Antibody Fv mutants against the chaperone NapD

The target was the chaperone NapD from a Gammaproteobacteria bacterium: MNISGVLVKAYPEKIVNIEKILATMNGVEVHGNNKDGRIVITVEQASAGRVSDTLVEIQDVPGVLSAAMIYHQFED

The starting Fv, numbered sequentially along each chain, was: VH: EVQLVESGGGLVQPGKSLKLSCEASGFTFSLYDMHWVRQAPGRGLESVAYINPNGSTIKYADAVKGRFTVSRDNAKNLLFLQMNILKSEDTAMYYCARLDVGDDYWGQGTMVTVSS VL: DIQMTQSPSSLPASLGDRVTINCQASQDIGRALNWYQQKPGKAPKLLIYYAKLLADGVPSRFSGSGSGRDSSFTISSLESEDIGSYYCQQTRGKLFTFGPGTKLEIK

Structure prediction before any mutation:
């Protein structure tokens, strides 16, 4: 099981709807935001490849400026 | 409240030019992508032009490339569409729109009729 | 350019019916797809964004699904106020493109 902490950046006025989009993604949990356009999420998937695929999907969300991994944990 | 008000439509002859304006209020205009969308009478919606906040990225529908120019004046909260070499198929209601993730705002539209 | 198609182009239906409208993109757009309603004489209104999320104030009888190239829009139980035209719209590119529309009518 692979868990990554991810920082998603977006314009502040789009955060609420981007969080709704992110919450629809398998393995994605929204943990909070700050009002300046940063959203903290975790991505949990069975493999590193599936984590990577999820990160690509997040980057393609309309209104997302960037998505960067800030933490990665691998469990056997 | 967000408001978008289009103006500048009217009856024009083929081959002539017309400039549409859209006045924005109720939001910080300079932070938003803006769109022109048109609808011919009895027909569907067709995107015409896109412009990002600082005007550095602009896109046009193939049908209007080379003839239409979108621009914006962020200090005056104005969006423009310069329409040159008008054709009968450009006859439509033209909407100014702010199309966000999960939100949309439209003006009332301004009618452009291209007819001899 | 990403081309969008819709079916059916015209949909007569009875009150209380479950109605479904389909949309296809010329290429993979993921879930970057919206649905709009347009009532006669009015500007369009966003109903669904990101293939399945309801815009604020939109009744729960409206729903959407799909990913990739194929998407659908459903009204679970048609009401008289739902009459109008429905458009899908891709949002993968900067210039959004709309489907040709589906006219929903009471038969």
């Amino acid at each position: 099981m692979n868990i990554s902490g991810v920082l998603v950046k977006a314009y502040p006025e789009k955060i609420v709807n981007i969080e709704k989009i992110l919450a629809t993604m398998n393995g994605v949990e929204v943990h909070g935001n700050n009002k300046d356009g940063r959203i903290v999420i975790t991505v949990e998937q069975a493999s590193a490849g599936r984590v990577s695929d999820t990160l690509v999907e997040i980057q393609d969300v309309p209104g997302v400026l960037s998505a960067a991994m800030i933490y990665h944990q691998f469990e056997d | 409240e967000v408001q978008l008000v289009e103006s500048g439509g009217g009856l024009v002859q083929p081959g002539k030019s017309l400039k549409l304006s859209c006045e924005a209020s109720g939001f910080t205009f300079s932070l938003y992508d803006m769109h022109w969308v048109r609808q011919a009478p009895g027909r569907g919606l067709e995107s015409v032009a896109y412009i990002n906040p600082n005007g550095s990225t602009i896109k046009y529908a193939d049908a209007v490339k080379g003839r239409f120019t979108v621009s914006r004046d962020n200090a005056k909260n104005l969006l423009f569409l310069q329409m040159n070499i008008l054709k009968s198929e450009d006859t439509a209601m033209y909407y100014c729109a702010r199309l966000d993730v999960g939100d949309d705002y439209w003006g009332q539209g301004t009618m452009v009729t291209v007819s001899s | 350019d990403i081309q969008m198609t819709q079916s059916p182009s015209s949909l007569p239906a009875s009150l209380g019916d479950r109605v479904t409208i389909n949309c296809q993109a010329s290429q993979d757009i993921g879930r970057a797809l919206n649905w709009y309603q347009q009532k006669p004489g009015k500007a369009p209104k966003l109903l669904i964004y990101y293939a399945k999320l309801l815009a604020d104030g939109v009744p729960s009888r409206f729903s959407g699904s799909g990913s990739g190239r194929d998407s659908s829009f459903t009204i679970s139980s048609l009401e008289s106020e739902d009459i109008g035209s429905y458009y899908c719209q891709q949002t993968r590119g900067k210039l959004f493109t709309f489907g040709p529309g589906t006219k929903l009518e009471i038969k």

All structures and effects on binding below are a model's predictions, and none was measured.

Mutant 1 combined heavy-chain D103L with light-chain L53V. Asp103 had hydrogen-bonded to target Asn17, and Leu53 had rested against target Lys20, Ile21 and Thr24. The pair was predicted to be severely damaging. The model could not place the Fv reliably, and the two effects could not be separated.

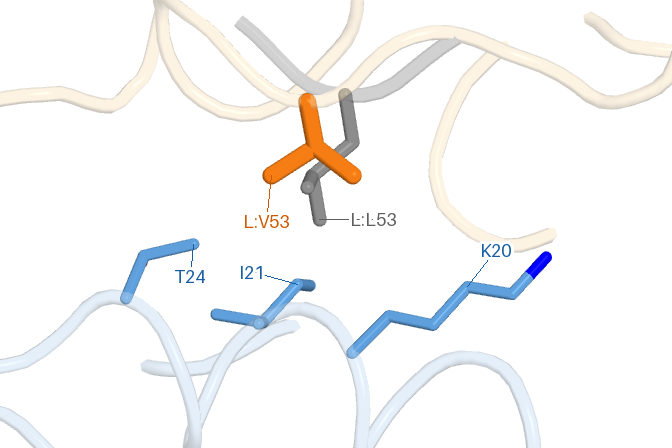
Light-chain L53V beside target Lys20, Ile21 and Thr24, with old side chains gray, new ones orange and target residues blue. The close-ups each come from a single predicted structure, whose polar contacts are dashed; some don't hold up in repeat predictions, and the text doesn't count them.

Mutant 2 carried heavy-chain L31R, where the leucine had only grazed target Glu13. It was a better predicted binder and became the current lead. Arg31 formed a salt bridge with Glu13, the likely source of the gain. Elsewhere, light-chain Arg31 gained a hydrogen bond to the target's Thr24 backbone, while heavy-chain Asp103 lost its bond to Asn17.

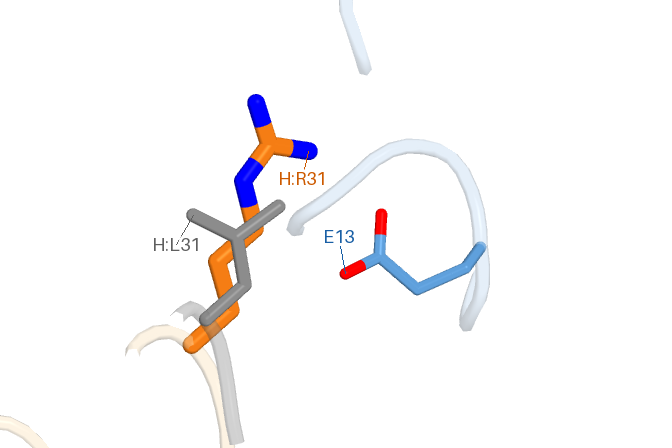
Heavy-chain L31R beside target Glu13.

Mutant 3, light-chain Y49Q, replaced a framework tyrosine that hydrogen-bonded to target Asn17 and lay against Asn17 and Ile21. By the model, it was less likely to bind. Glutamine kept only the Ile21 contact, suggesting that the ring both covered the helix and positioned the bonding hydroxyl.

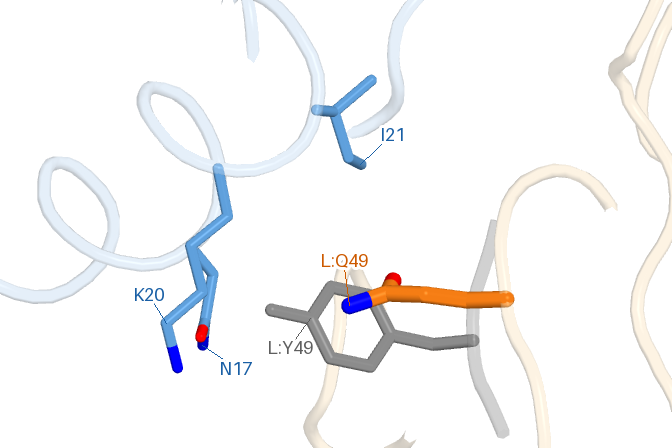
Light-chain Y49Q beside target Asn17, Lys20 and Ile21.

Mutant 4, heavy-chain R31E, reversed the charge paired with target Glu13. The replacement was predicted to be damaging. Glu31 sat near Glu13, presumably repelling it, and heavy-chain Asp100 and Val101 lost their contacts with target Lys14.

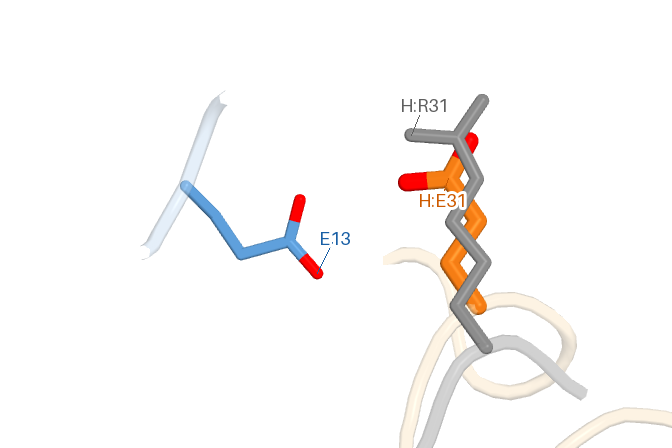
Heavy-chain R31E beside target Glu13.

Mutant 5, heavy-chain R31K, put lysine in place of the arginine bridging to target Glu13. It was a poorer predicted binder. Lys31 lay against target Tyr11 and made no salt bridge, so arginine's reach and broad guanidinium group probably mattered as well as its charge.

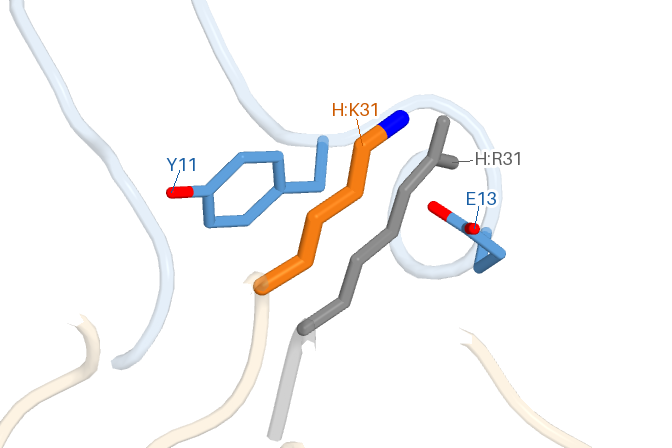
Heavy-chain R31K beside target Tyr11 and Glu13.

Mutant 6 introduced light-chain K52H at a lysine that leaned on target Thr24. The model judged it less likely to bind. Histidine still touched Thr24, but light-chain Arg31 and Leu53 no longer did; the rigid ring may have disturbed its neighbors.

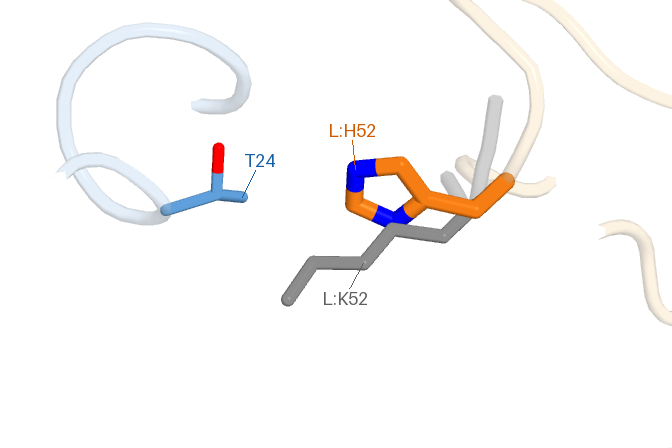
Light-chain K52H beside target Thr24.

Mutant 7, light-chain Y50V, removed a ring that sat on target Ile21. It was a much poorer predicted binder. The Fv adopted a different pose, with Val50 against target Ala23 and Thr24. The tyrosine had probably helped fix the Fv's position on the helix.

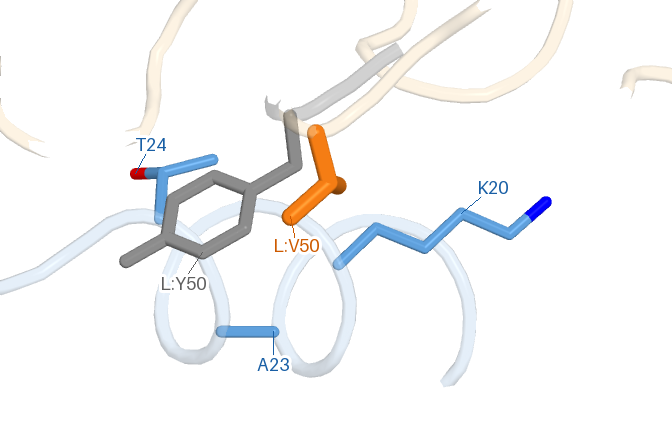
Light-chain Y50V beside target Lys20, Ala23 and Thr24, with the lead overlaid on the mutant's pose.

Mutant 8 was light-chain Y50L/L53D. Tyr50 had covered target Ile21, and Leu53 had touched target Lys20, Ile21 and Thr24. By the model, this mutant was far less likely to bind. The pose shifted: Leu50 met Lys20 and Thr24, Asp53 found no lasting partner, and heavy-chain Asp100 lost its salt bridge to target Lys14. Losing the ring or bringing a charge to a nonpolar patch could each have contributed.

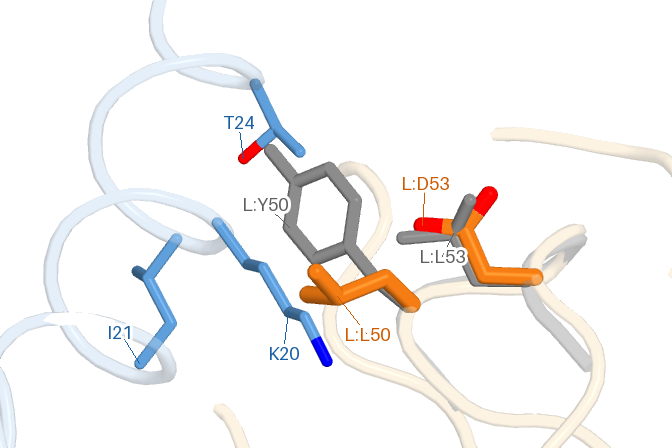
Light-chain Y50L/L53D beside target Lys20, Ile21 and Thr24, with the lead overlaid on the mutant's pose.

Mutant 9, light-chain R31I, replaced the arginine hydrogen-bonded to the backbone of target Thr24. The change was predicted to be damaging. Isoleucine, whose side chain cannot donate such a bond, only brushed Thr24, and light-chain Arg92 lost its salt bridge to target Asp60. Both losses plausibly counted.

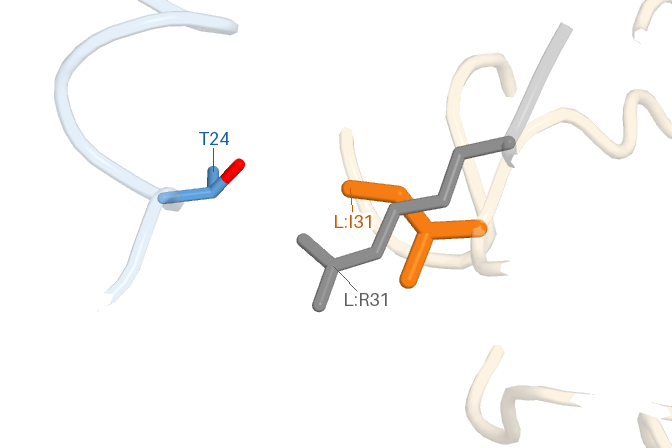
Light-chain R31I beside target Thr24.

Mutant 10 carried heavy-chain V101L. The valine had nestled among target Lys14, Asn17 and Pro62, with a backbone hydrogen bond to Asn17. The mutant was a far poorer predicted binder. Leucine kept that bond and traded Lys14 for target Ile18 and Ile21. These contacts did not explain so large a drop, though the longer side chain may have crowded the site.

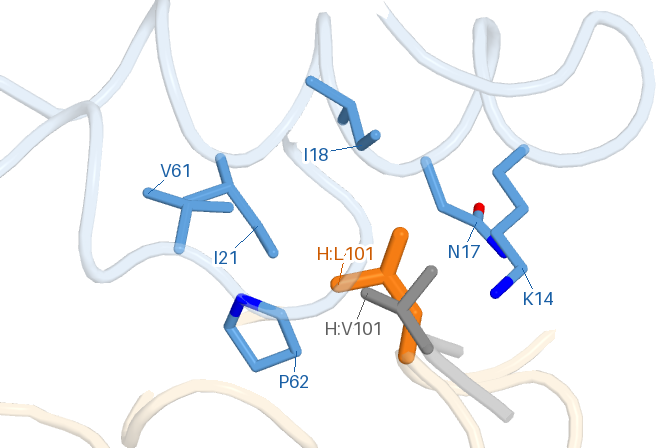
Heavy-chain V101L among target Lys14, Asn17, Ile18, Ile21, Val61 and Pro62.

Mutant 11 was heavy-chain D100Q/G102Y. Asp100 had lain against target Lys14 in a salt bridge, and Gly102 had scarcely reached target Asn17. Together the replacements were predicted to be damaging. Gln100 offered Lys14 only a hydrogen bond, and Tyr102 settled on Lys14 and Asn17 while heavy-chain Val101 lost its hold on both. The missing charge, the added bulk or both may have been responsible.

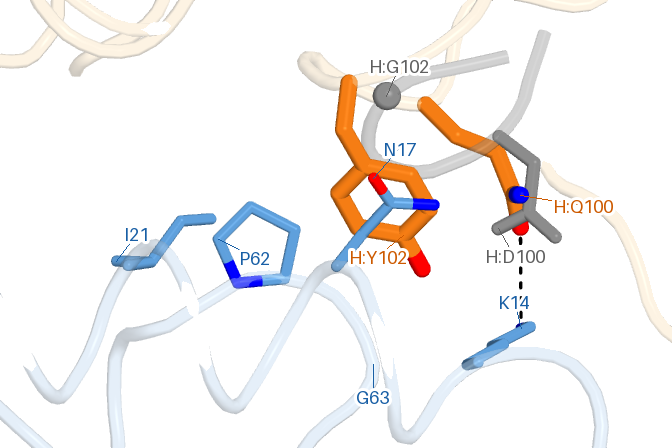
Heavy-chain D100Q/G102Y beside target Lys14, Asn17, Ile21, Pro62 and Gly63.

Mutant 12, light-chain D56S, removed an aspartate that formed a salt bridge with target Lys20. It was predicted to be tolerated, with no real change, and the current lead stayed. Serine made no consistent target contact, so the bridge had apparently added little, as is common for charge pairs exposed to water.

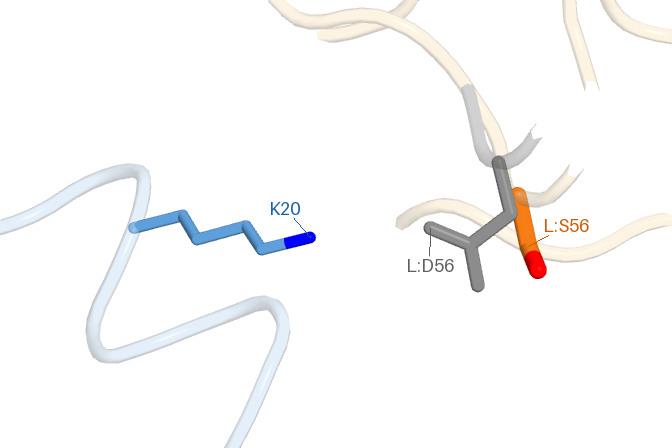
Light-chain D56S beside target Lys20.

Mutant 13, heavy-chain D100E, lengthened the acid that lay against target Lys14 and paired with its charge. It was less likely to bind, by the model. The salt bridge survived, but neither Glu100 nor heavy-chain Val101 packed against Lys14. The shorter aspartate seemed to allow a closer fit.

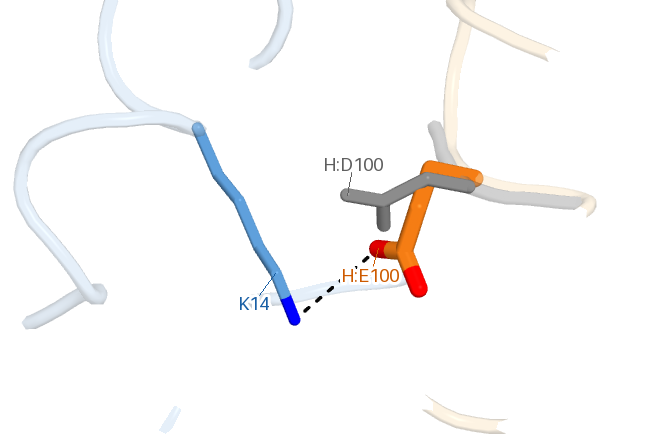
Heavy-chain D100E beside target Lys14.

Mutant 14, heavy-chain R31M/V101M, replaced both the arginine paired with target Glu13 and the valine touching target Lys14, Asn17 and Pro62. It was a much poorer predicted binder. No dependable pose emerged. Earlier single replacements had shown both positions to be sensitive, so either could have contributed.

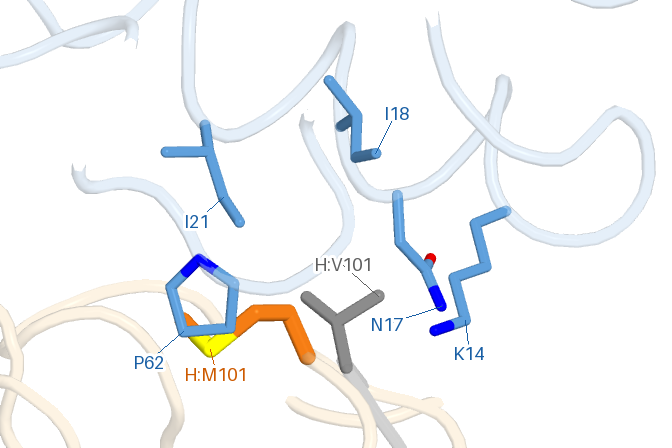
Heavy-chain V101M among target Lys14, Asn17, Ile18, Ile21 and Pro62.

Mutant 15 introduced light-chain A32H at an alanine with no regular target contact. The replacement was predicted to be advantageous and joined heavy-chain L31R in the current lead. His32 reached target Asp60, probably filling space that alanine had left empty, although heavy-chain Val101 no longer packed against target Asn17.

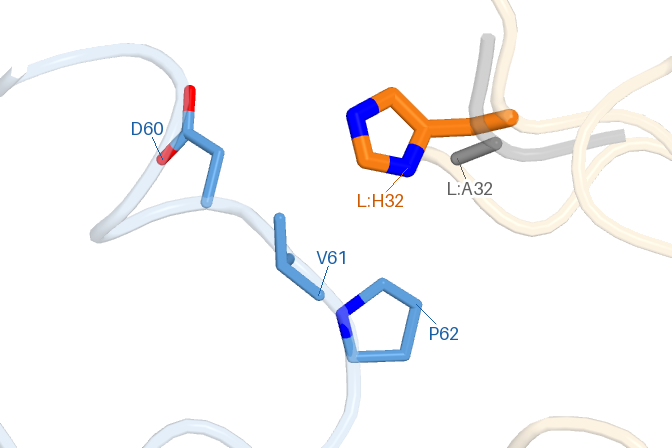
Light-chain A32H beside target Asp60, Val61 and Pro62.

Mutant 16, heavy-chain R31L, restored the original leucine where arginine now touched target Tyr11 and bridged to Glu13. The model rated it less likely to bind. Leucine kept only Tyr11, again suggesting that the charge pair helped. Light-chain His32 gained contacts with target Asp60 and Pro62, but light-chain Arg31 and Tyr50 lost hydrogen bonds to target Thr24 and Glu57, respectively.

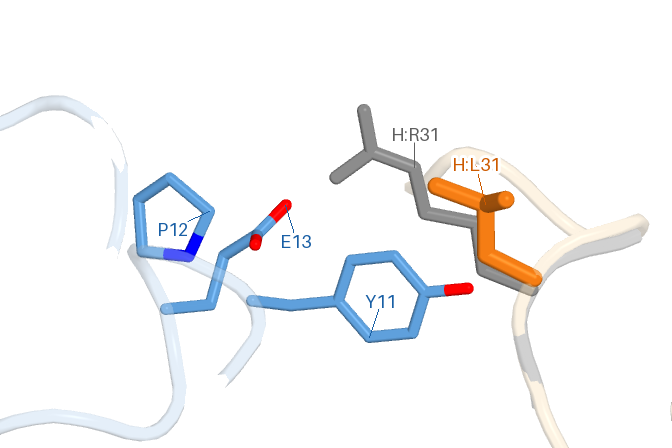
Heavy-chain R31L beside target Tyr11, Pro12 and Glu13.

Mutant 17, heavy-chain Y32F, took the hydroxyl from a tyrosine that hydrogen-bonded to target Glu13 and rested on Lys14. It was predicted to be tolerated, about level with the current lead, and was not kept. Phenylalanine lay against both residues, and light-chain Tyr50 lost its bond to target Glu57. Neither hydrogen bond appeared essential.

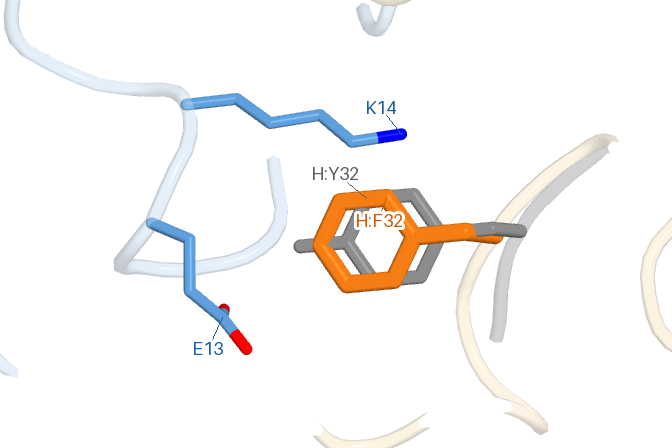
Heavy-chain Y32F beside target Glu13 and Lys14.

Mutant 18 combined heavy-chain N54D with light-chain L53V. Asn54 had made no persistent target contact, while Leu53 had touched target Lys20, Ile21 and Thr24. By the model it was more likely to bind, and it became the current lead. Asp54 stayed clear of the target, and Val53 kept Lys20 and Ile21. Light-chain His32 gained a hydrogen bond to target Asp60 and, with Tyr50, met Pro62. Heavy-chain Arg31 lost its salt bridge, and light-chain Arg31 and Tyr50 lost their bonds to the target's Thr24 backbone and Glu57. Closer seating at the Asp60 loop may have outweighed these losses, but neither replacement could be credited alone. Valine's acceptance here hinted that D103L had been the problem in mutant 1, though the background differed.

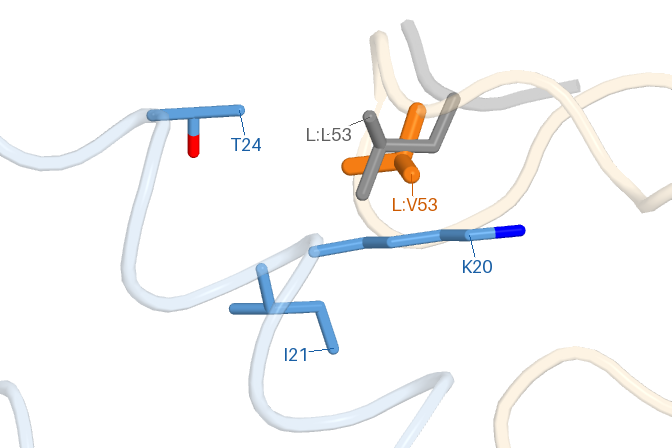
Light-chain L53V beside target Lys20, Ile21 and Thr24.

Mutant 18 was the best design overall, a far better predicted binder than the start, with a confidently modelled interface. It carried heavy-chain L31R/N54D and light-chain A32H/L53V: VH: EVQLVESGGGLVQPGKSLKLSCEASGFTFSRYDMHWVRQAPGRGLESVAYINPDGSTIKYADAVKGRFTVSRDNAKNLLFLQMNILKSEDTAMYYCARLDVGDDYWGQGTMVTVSS VL: DIQMTQSPSSLPASLGDRVTINCQASQDIGRHLNWYQQKPGKAPKLLIYYAKVLADGVPSRFSGSGSGRDSSFTISSLESEDIGSYYCQQTRGKLFTFGPGTKLEIK

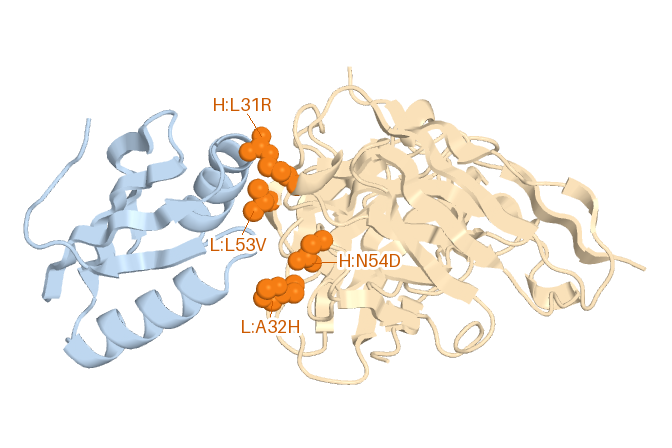
The final complex, with the target pale blue, the Fv pale orange and side chains differing from the start as orange spheres.

The predictions favored a binder covering the target helix from Lys14 to Thr24 and the nearby Asp60 and Pro62. On the heavy chain, they favored a short acid at 100 for target Lys14 and a compact valine at 101, touching Pro62 and bonding through its backbone to Asn17. Arginine outperformed the other residues tried at heavy-chain 31, although its bridge to target Glu13 was absent from the final model.

On the light chain, they favored tyrosines at 49 and 50 over target Asn17, Ile21 and Pro62, a nonpolar residue at 53 against Lys20 and Ile21, and Arg31 and Lys52 at Thr24. Light-chain His32 suited target Asp60, which also paired with light-chain Arg92. The light-chain Asp56 charge and heavy-chain Tyr32 hydroxyl appeared dispensable. The predictions argued against shrinking either light-chain tyrosine, lengthening heavy-chain 100 or 101, and placing an acid opposite target Glu13.